Changes to a nanobody against acyl carrier protein

The target, an acyl carrier protein from Pseudomonadota: MRNDNGDMPSKDQVIETVLDILVRITGLDEREQLSGATNPAKDLHVDTDDLSVFIAEVERHFHIDAPQVEWFGIDGTIESVSSLVLRHLSK

The starting nanobody: QVQLVESGGGLVQAGGSLRLSCAASGFTFSDYVDWWYRQAPGKEREWVAAIYDLTGRIWYADSVKGRFTISRDNAKNTVYLQMNSLKPEDTAVYYCNVKELYYGYFGTQYWGQGTQVTVSA

The site is largely nonpolar, taking in the target's helical Leu51, Ile55, Val69 and Phe72 and the loop around Ile74. The binder's Val33, Trp35, Tyr52, Trp59 and Leu101 gather around target Phe72, while its CDR3 loop lays Tyr103, Tyr105 and Phe106 on the neighboring surface. Numbering runs sequentially along each chain, not by an antibody scheme. Every structure, gain and loss here is a computational estimate, not a measurement.

The first mutant, Tyr105His with Phe106Ile, is a predicted regression from the working design, initially the starting sequence. Tyr105 originally touches target Ile55, and Phe106 lies against target Leu51, Ile55, Ile74 and Gly76. The mutant has no reliable placement, perhaps because smaller side chains cover this greasy patch poorly.

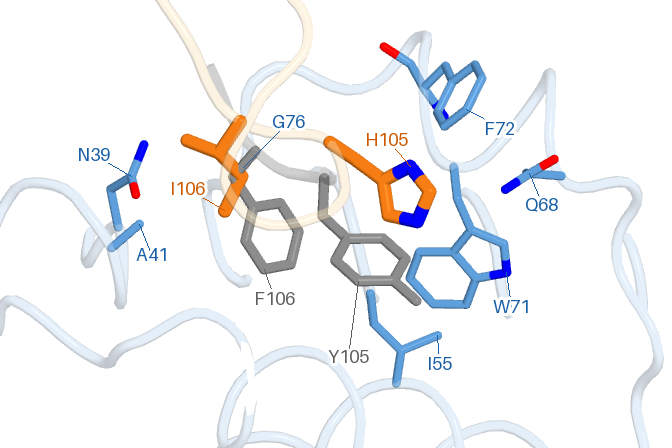
Phe106Ile and Tyr105His near target Ile55 and Phe72, with old side chains gray, new ones orange and target residues blue. Each close-up shows one of several predicted models, with close polar atoms joined by dashes; the text follows the consensus of the predictions, so the two can differ.

With Leu101Tyr, Tyr103Ala and Tyr105Trp, affinity probably sinks below the working design's. These CDR3 positions had touched target Phe72, Asp47 and Thr48, and Ile55, respectively. Two grow and one loses its ring, but the resulting pose is too uncertain to assign blame.

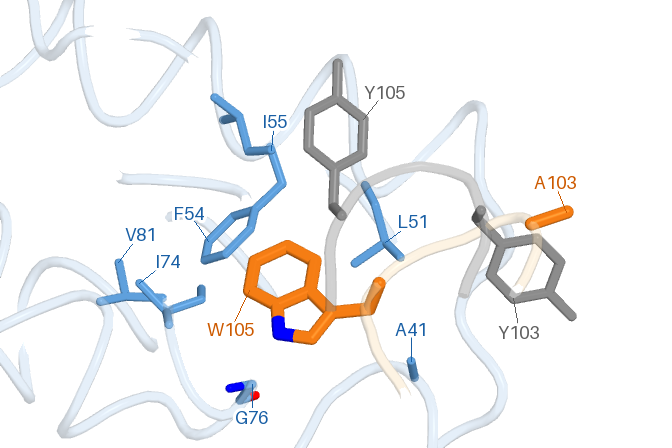
Tyr105Trp and Tyr103Ala with target Leu51, Phe54 and Ile55.

Tyr103Phe with Gly104Leu computes as negative for binding. The first removes a hydroxyl near target Asp47 and Thr48; the second adds bulk where glycine grazes target Phe72. No dependable pose emerges, possibly because the loop needs glycine's flexibility.

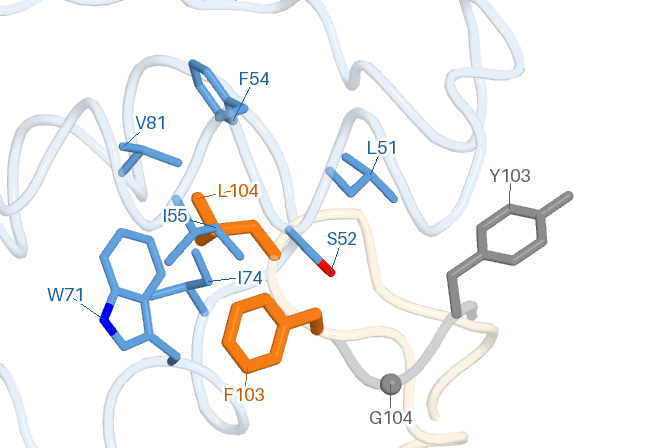
Tyr103Phe and Gly104Leu, overlaid on the earlier pose, with target Leu51, Ile55 and Trp71.

Trp35Leu, Lys99Glu and Phe106Val make a predicted step backward. The mutant, which cannot be placed with confidence, gives up CDR1's broad ring against target Val69, Phe72 and Gly73, and shrinks Phe106. It also reverses a charge beside target Gly73, which may suit this acidic protein badly.

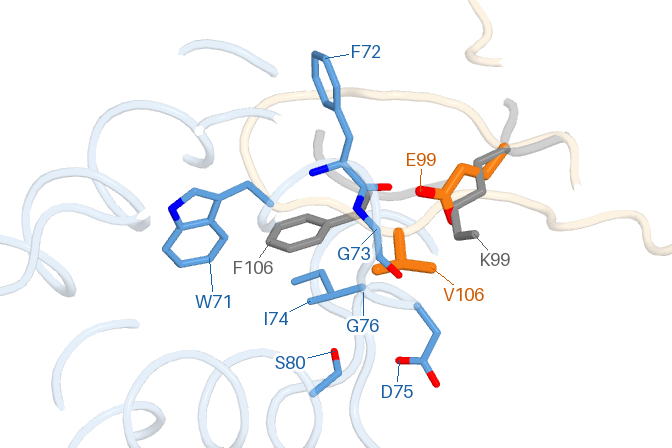
Phe106Val and Lys99Glu, overlaid on the earlier pose, with target Gly73, Ile74 and Asp75.

The affinity of the Val33Thr, Tyr52His and Gly104Lys mutant likely falls short of the working design's. All three positions, one from each CDR, border target Phe72. Its docking is unresolved, and more polar neighbors plausibly make a poorer seat for that ring.

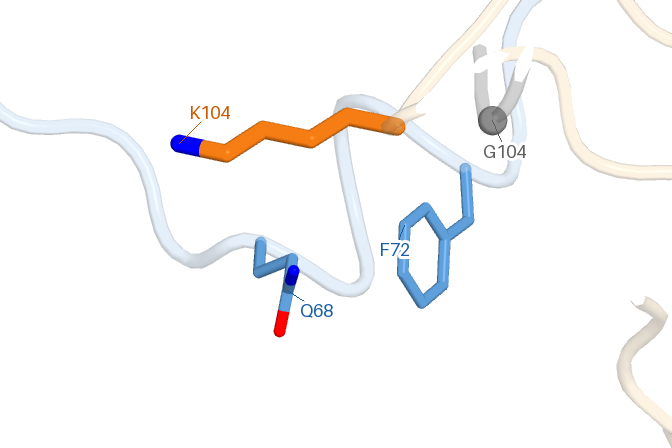
Gly104Lys with target Gln68 and Phe72.

For Trp59Met, Leu101Pro and Tyr105Ser, the computed outcome is unfavorable, with no settled pose. CDR2's Trp59 had covered target Val69 and Phe72, Leu101 target Phe72, and Tyr105 target Ile55. Each replacement offers less nonpolar surface, and proline also constrains the backbone.

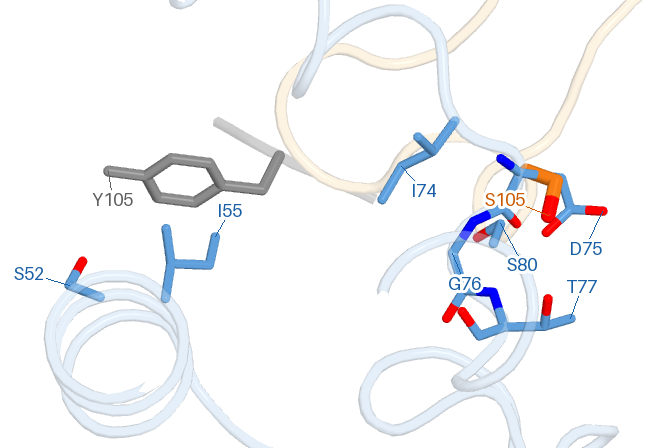
Tyr105Ser, overlaid on the earlier pose, with target Ser52, Ile55 and Ile74.

Arg57His, Leu101Phe and Phe106Leu are modelled as a setback. CDR2's Arg57 only skims target Gln68, so the added bulk against target Phe72 or the missing ring against target Leu51 and Ile55 seems likelier to matter. No trustworthy pose is available to check.

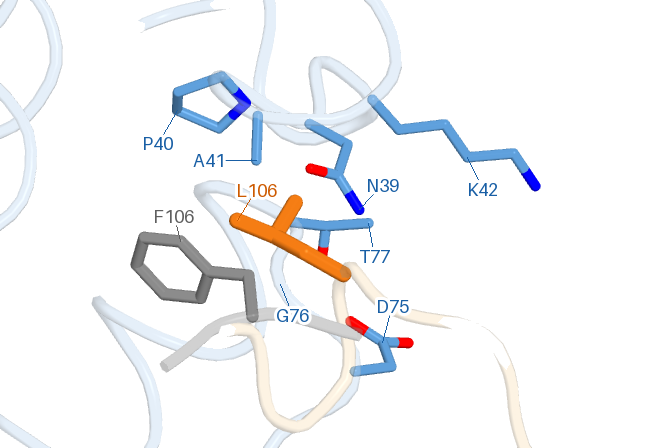
Phe106Leu, overlaid on the earlier pose, with target Asn39, Pro40 and Ala41.

With Tyr105Asn and Gln109Met, affinity probably rises above the working design's. Asn105 keeps the contact with target Ile55 and adds Trp71. Where Gln109 merely brushed target Asp75, the flexible, nonpolar methionine lies along Gly73, Ile74 and Asp75. Binder Lys99 trades its packing on target Gly73 for hydrogen bonds to the Phe72 and Ile74 backbone. Binder Tyr37 bonds to the backbone of target Gly73, while Tyr103 leaves target Thr48. Neither change can take sole credit, and both carry forward.

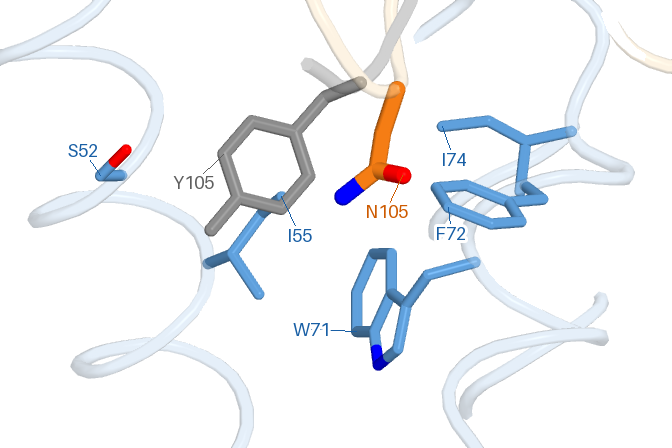
Tyr105Asn with target Ile55, Trp71 and Phe72.

Tyr52Arg, Asp53Ser and Asn105Tyr compute as strongly positive for binding. The restored Tyr105 keeps asparagine's contacts with target Ile55 and Trp71, adds Gln68 and Phe72, and hydrogen bonds to Gln68. A ring with a polar tip seems well suited to this mixed surface, and the previous gain evidently did not require keeping asparagine. In CDR2, Arg52 just reaches target Phe72, which Tyr52 no longer steadily touched, and position 53 makes no lasting contact either way. Their more positive charge may help against an acidic target. Binder Tyr37 loses its hydrogen bond. This mutant becomes the working design.

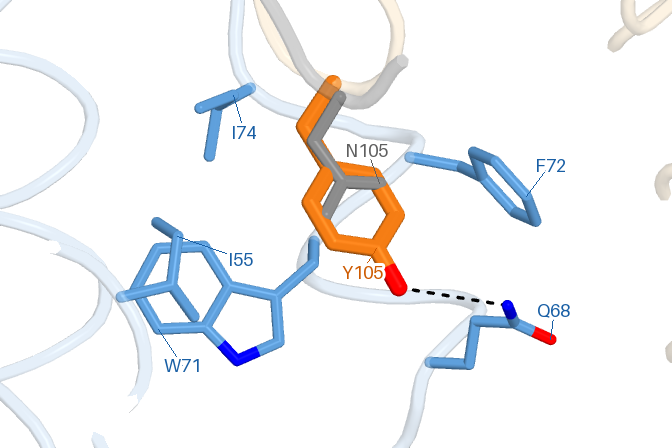
Asn105Tyr with target Ile55, Gln68, Trp71 and Phe72.

Tyr103His with Tyr105Val is a large predicted regression and yields no credible pose. Tyr103 by now rests on target Ala41 and Lys42. Valine at 105 has neither the length to span target Ile55 to Phe72 nor a hydroxyl for Gln68, which could explain the loss.

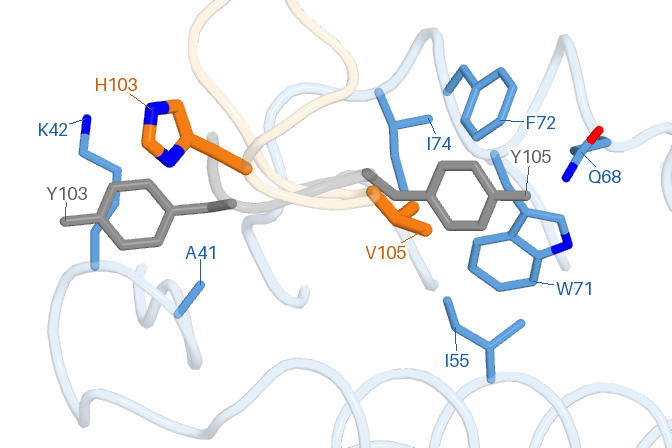
Tyr105Val and Tyr103His with target Ala41, Lys42, Ile55 and Gln68.

The Arg57Glu and Tyr102Thr mutant probably exceeds the working design in affinity. Glu57 skims target Gln68 just as arginine did, and CDR3's Thr102 lightly touches target Thr48 where tyrosine had no stable partner. Binder Tyr103 loses target Lys42. These contacts do not explain the gain. Both changes are kept.

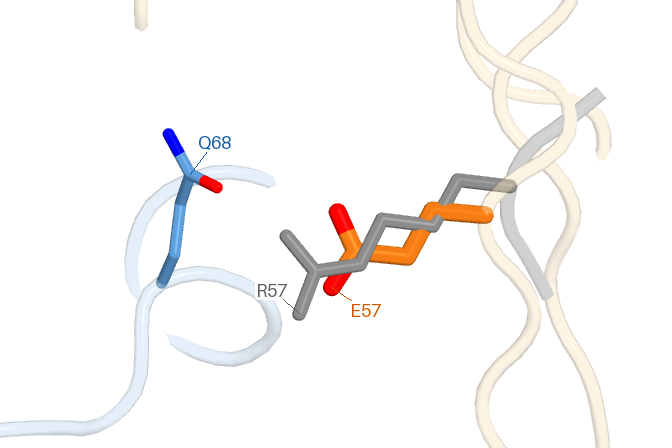
Arg57Glu with target Gln68.

Computed against this new working design, Tyr105Lys with Gly107Ile is sharply negative for binding, and its placement is uncertain. Lysine brings a charge to where the ring lay on target Ile55, Trp71, Phe72 and Ile74. Isoleucine may crowd or stiffen the loop where glycine grazed target Asp75.

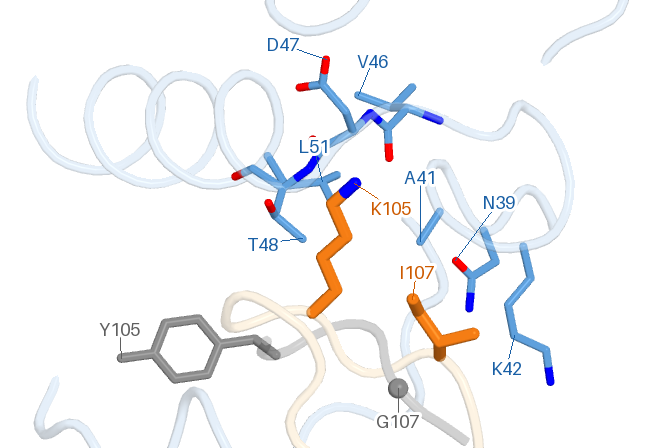
Tyr105Lys and Gly107Ile, overlaid on the earlier pose, with target Asn39, Asp47 and Leu51.

Leu101Gln with Phe106Tyr brings a steep predicted decline, without a convincing pose. Phe106 now sits in a pocket of target Pro40, Leu51, Phe54, Ile55, Ile74, Gly76 and Val81, its backbone hydrogen bonded to target Asn39. Burying a hydroxyl there could be costly, as could setting a polar glutamine against target Phe72.

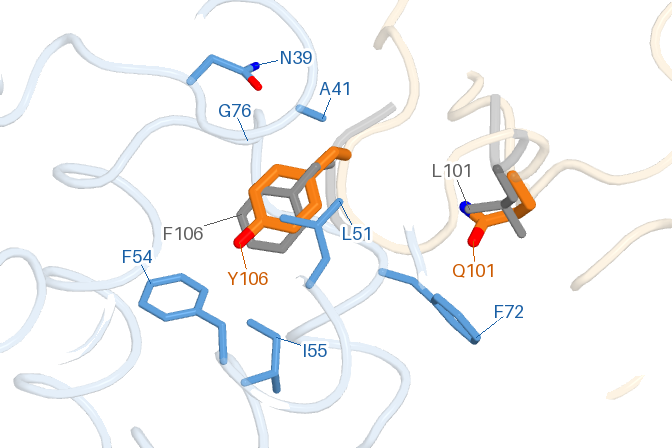
Phe106Tyr and Leu101Gln with target Leu51, Phe54, Ile55 and Phe72.

With Val33Gln and Tyr105Leu, affinity likely drops far below the working design's. Gln33 still touches target Phe72, but Leu105 retains only target Trp71 and Phe72, losing Ile55, Ile74 and the bond to Gln68. Binder Arg52 and Trp59 also leave target Phe72. New contacts, from binder Lys99 to that ring and from Tyr37 to the target's Gly73 backbone, apparently do not compensate.

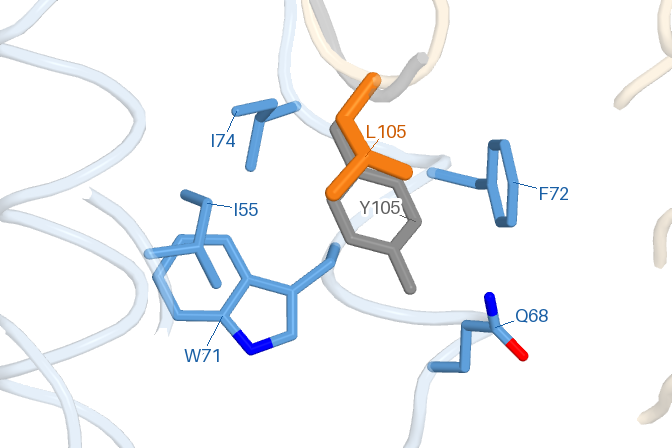
Tyr105Leu with target Ile55, Gln68, Trp71 and Phe72.

Leu101Val, Tyr103Arg and Phe106Leu compute as heavily unfavorable, and the binder finds no clear position. Valine shortens the reach toward target Phe72, arginine replaces a ring on target Ala41, and leucine may underfill the pocket that held Phe106.

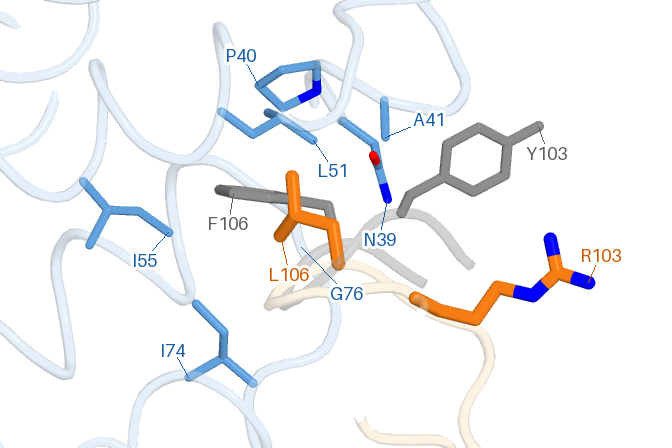
Phe106Leu and Tyr103Arg with target Pro40, Ala41 and Leu51.

Arg52Ala, Tyr103Phe and Phe106Thr are a major modelled regression, again with no firm pose. Alanine removes the long side chain that now lies on target Phe72, while phenylalanine preserves the ring that met target Ala41. Small, polar threonine looks the poorest match, given the nonpolar pocket around position 106.

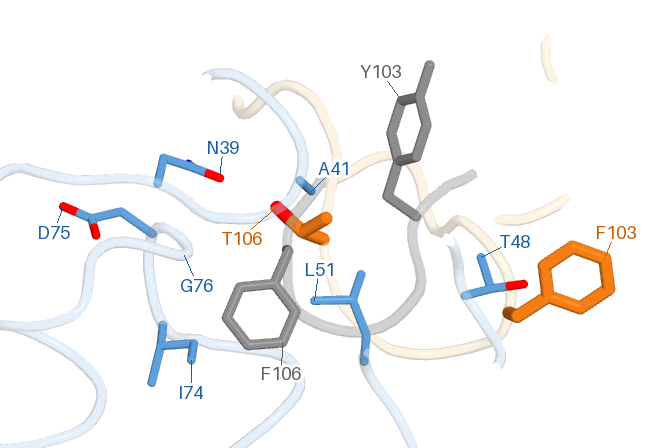
Phe106Thr and Tyr103Phe with target Ala41, Leu51 and Ile74.

The affinity of the Tyr105Leu, Phe106Trp and Met109Leu mutant probably lies far beneath the working design's. Leu105 loses target Gln68 and Ile74. Trp106 gains target Ala41 but loses Pro40, Val81 and the backbone bond to Asn39, suggesting that the larger ring seats differently. Leu109 keeps only target Asp75, and binder Arg52 and Tyr103 lose target Phe72 and Ala41, respectively.

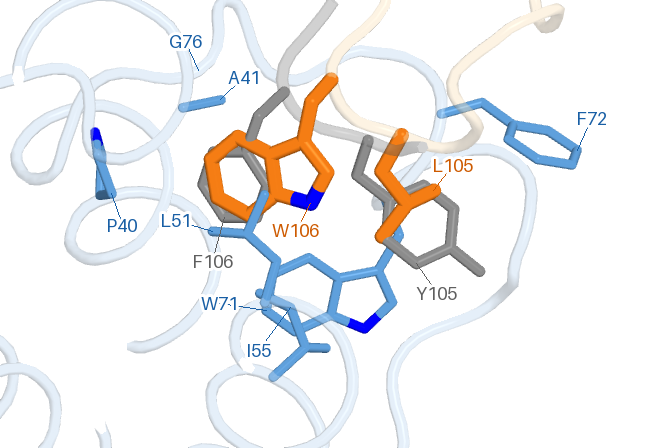
Phe106Trp and Tyr105Leu with target Pro40, Ala41, Leu51 and Trp71.

For Arg52Gly with Tyr105Ile, the computed effect on binding is strongly negative. Ile105 keeps target Ile55, Trp71, Phe72 and Ile74 but loses Gln68 and its hydrogen bond. Gly52 gives up target Phe72, and binder Phe106 slips off target Ile74. Nonpolar packing at 105 may not suffice, although the loss of arginine could matter as much.

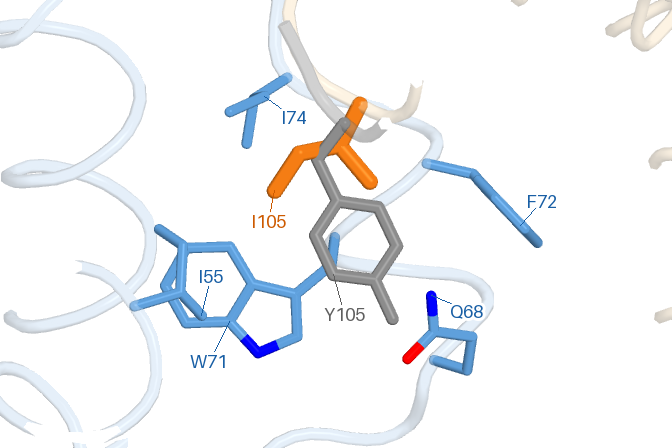
Tyr105Ile with target Ile55, Gln68, Trp71 and Phe72.

The best design overall carries Tyr52Arg, Asp53Ser, Arg57Glu, Tyr102Thr and Gln109Met. It is predicted to bind far better than the start, with a confidently modelled interface.

Its sequence: QVQLVESGGGLVQAGGSLRLSCAASGFTFSDYVDWWYRQAPGKEREWVAAIRSLTGEIWYADSVKGRFTISRDNAKNTVYLQMNSLKPEDTAVYYCNVKELTYGYFGTMYWGQGTQVTVSA

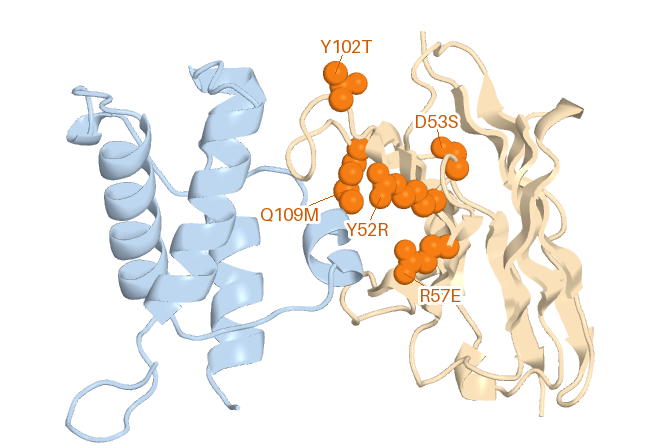
The whole final complex, target pale blue and binder pale orange, with side chains that differ from the start as orange spheres.

The predictions favor a binder that fills the target's Leu51, Phe54 and Ile74 pocket with phenylalanine at 106, and lays tyrosine at 105 across target Ile55, Trp71 and Phe72 with a hydrogen bond to Gln68. They favor surrounding target Phe72 with nonpolar Val33, Trp35, Trp59 and Leu101, joined by the long Arg52, while framework Trp47 covers target Val69. Along the target's Gly73 to Asp75 stretch, they favor methionine at 109 and a donor such as Lys99 for the Ile74 backbone. At the edge, binder Tyr103 rests on target Ala41 and Thr108 hydrogen bonds to target Lys42.

What they disfavor is smaller, larger or more polar side chains at binder position 106, aliphatic or charged ones at 105, bulk in place of Gly104 or Gly107, and thinner cover over target Phe72. The peripheral binder positions 53, 57 and 102 appear more open to change. Every mutant combines changes, so each single-position preference remains an inference.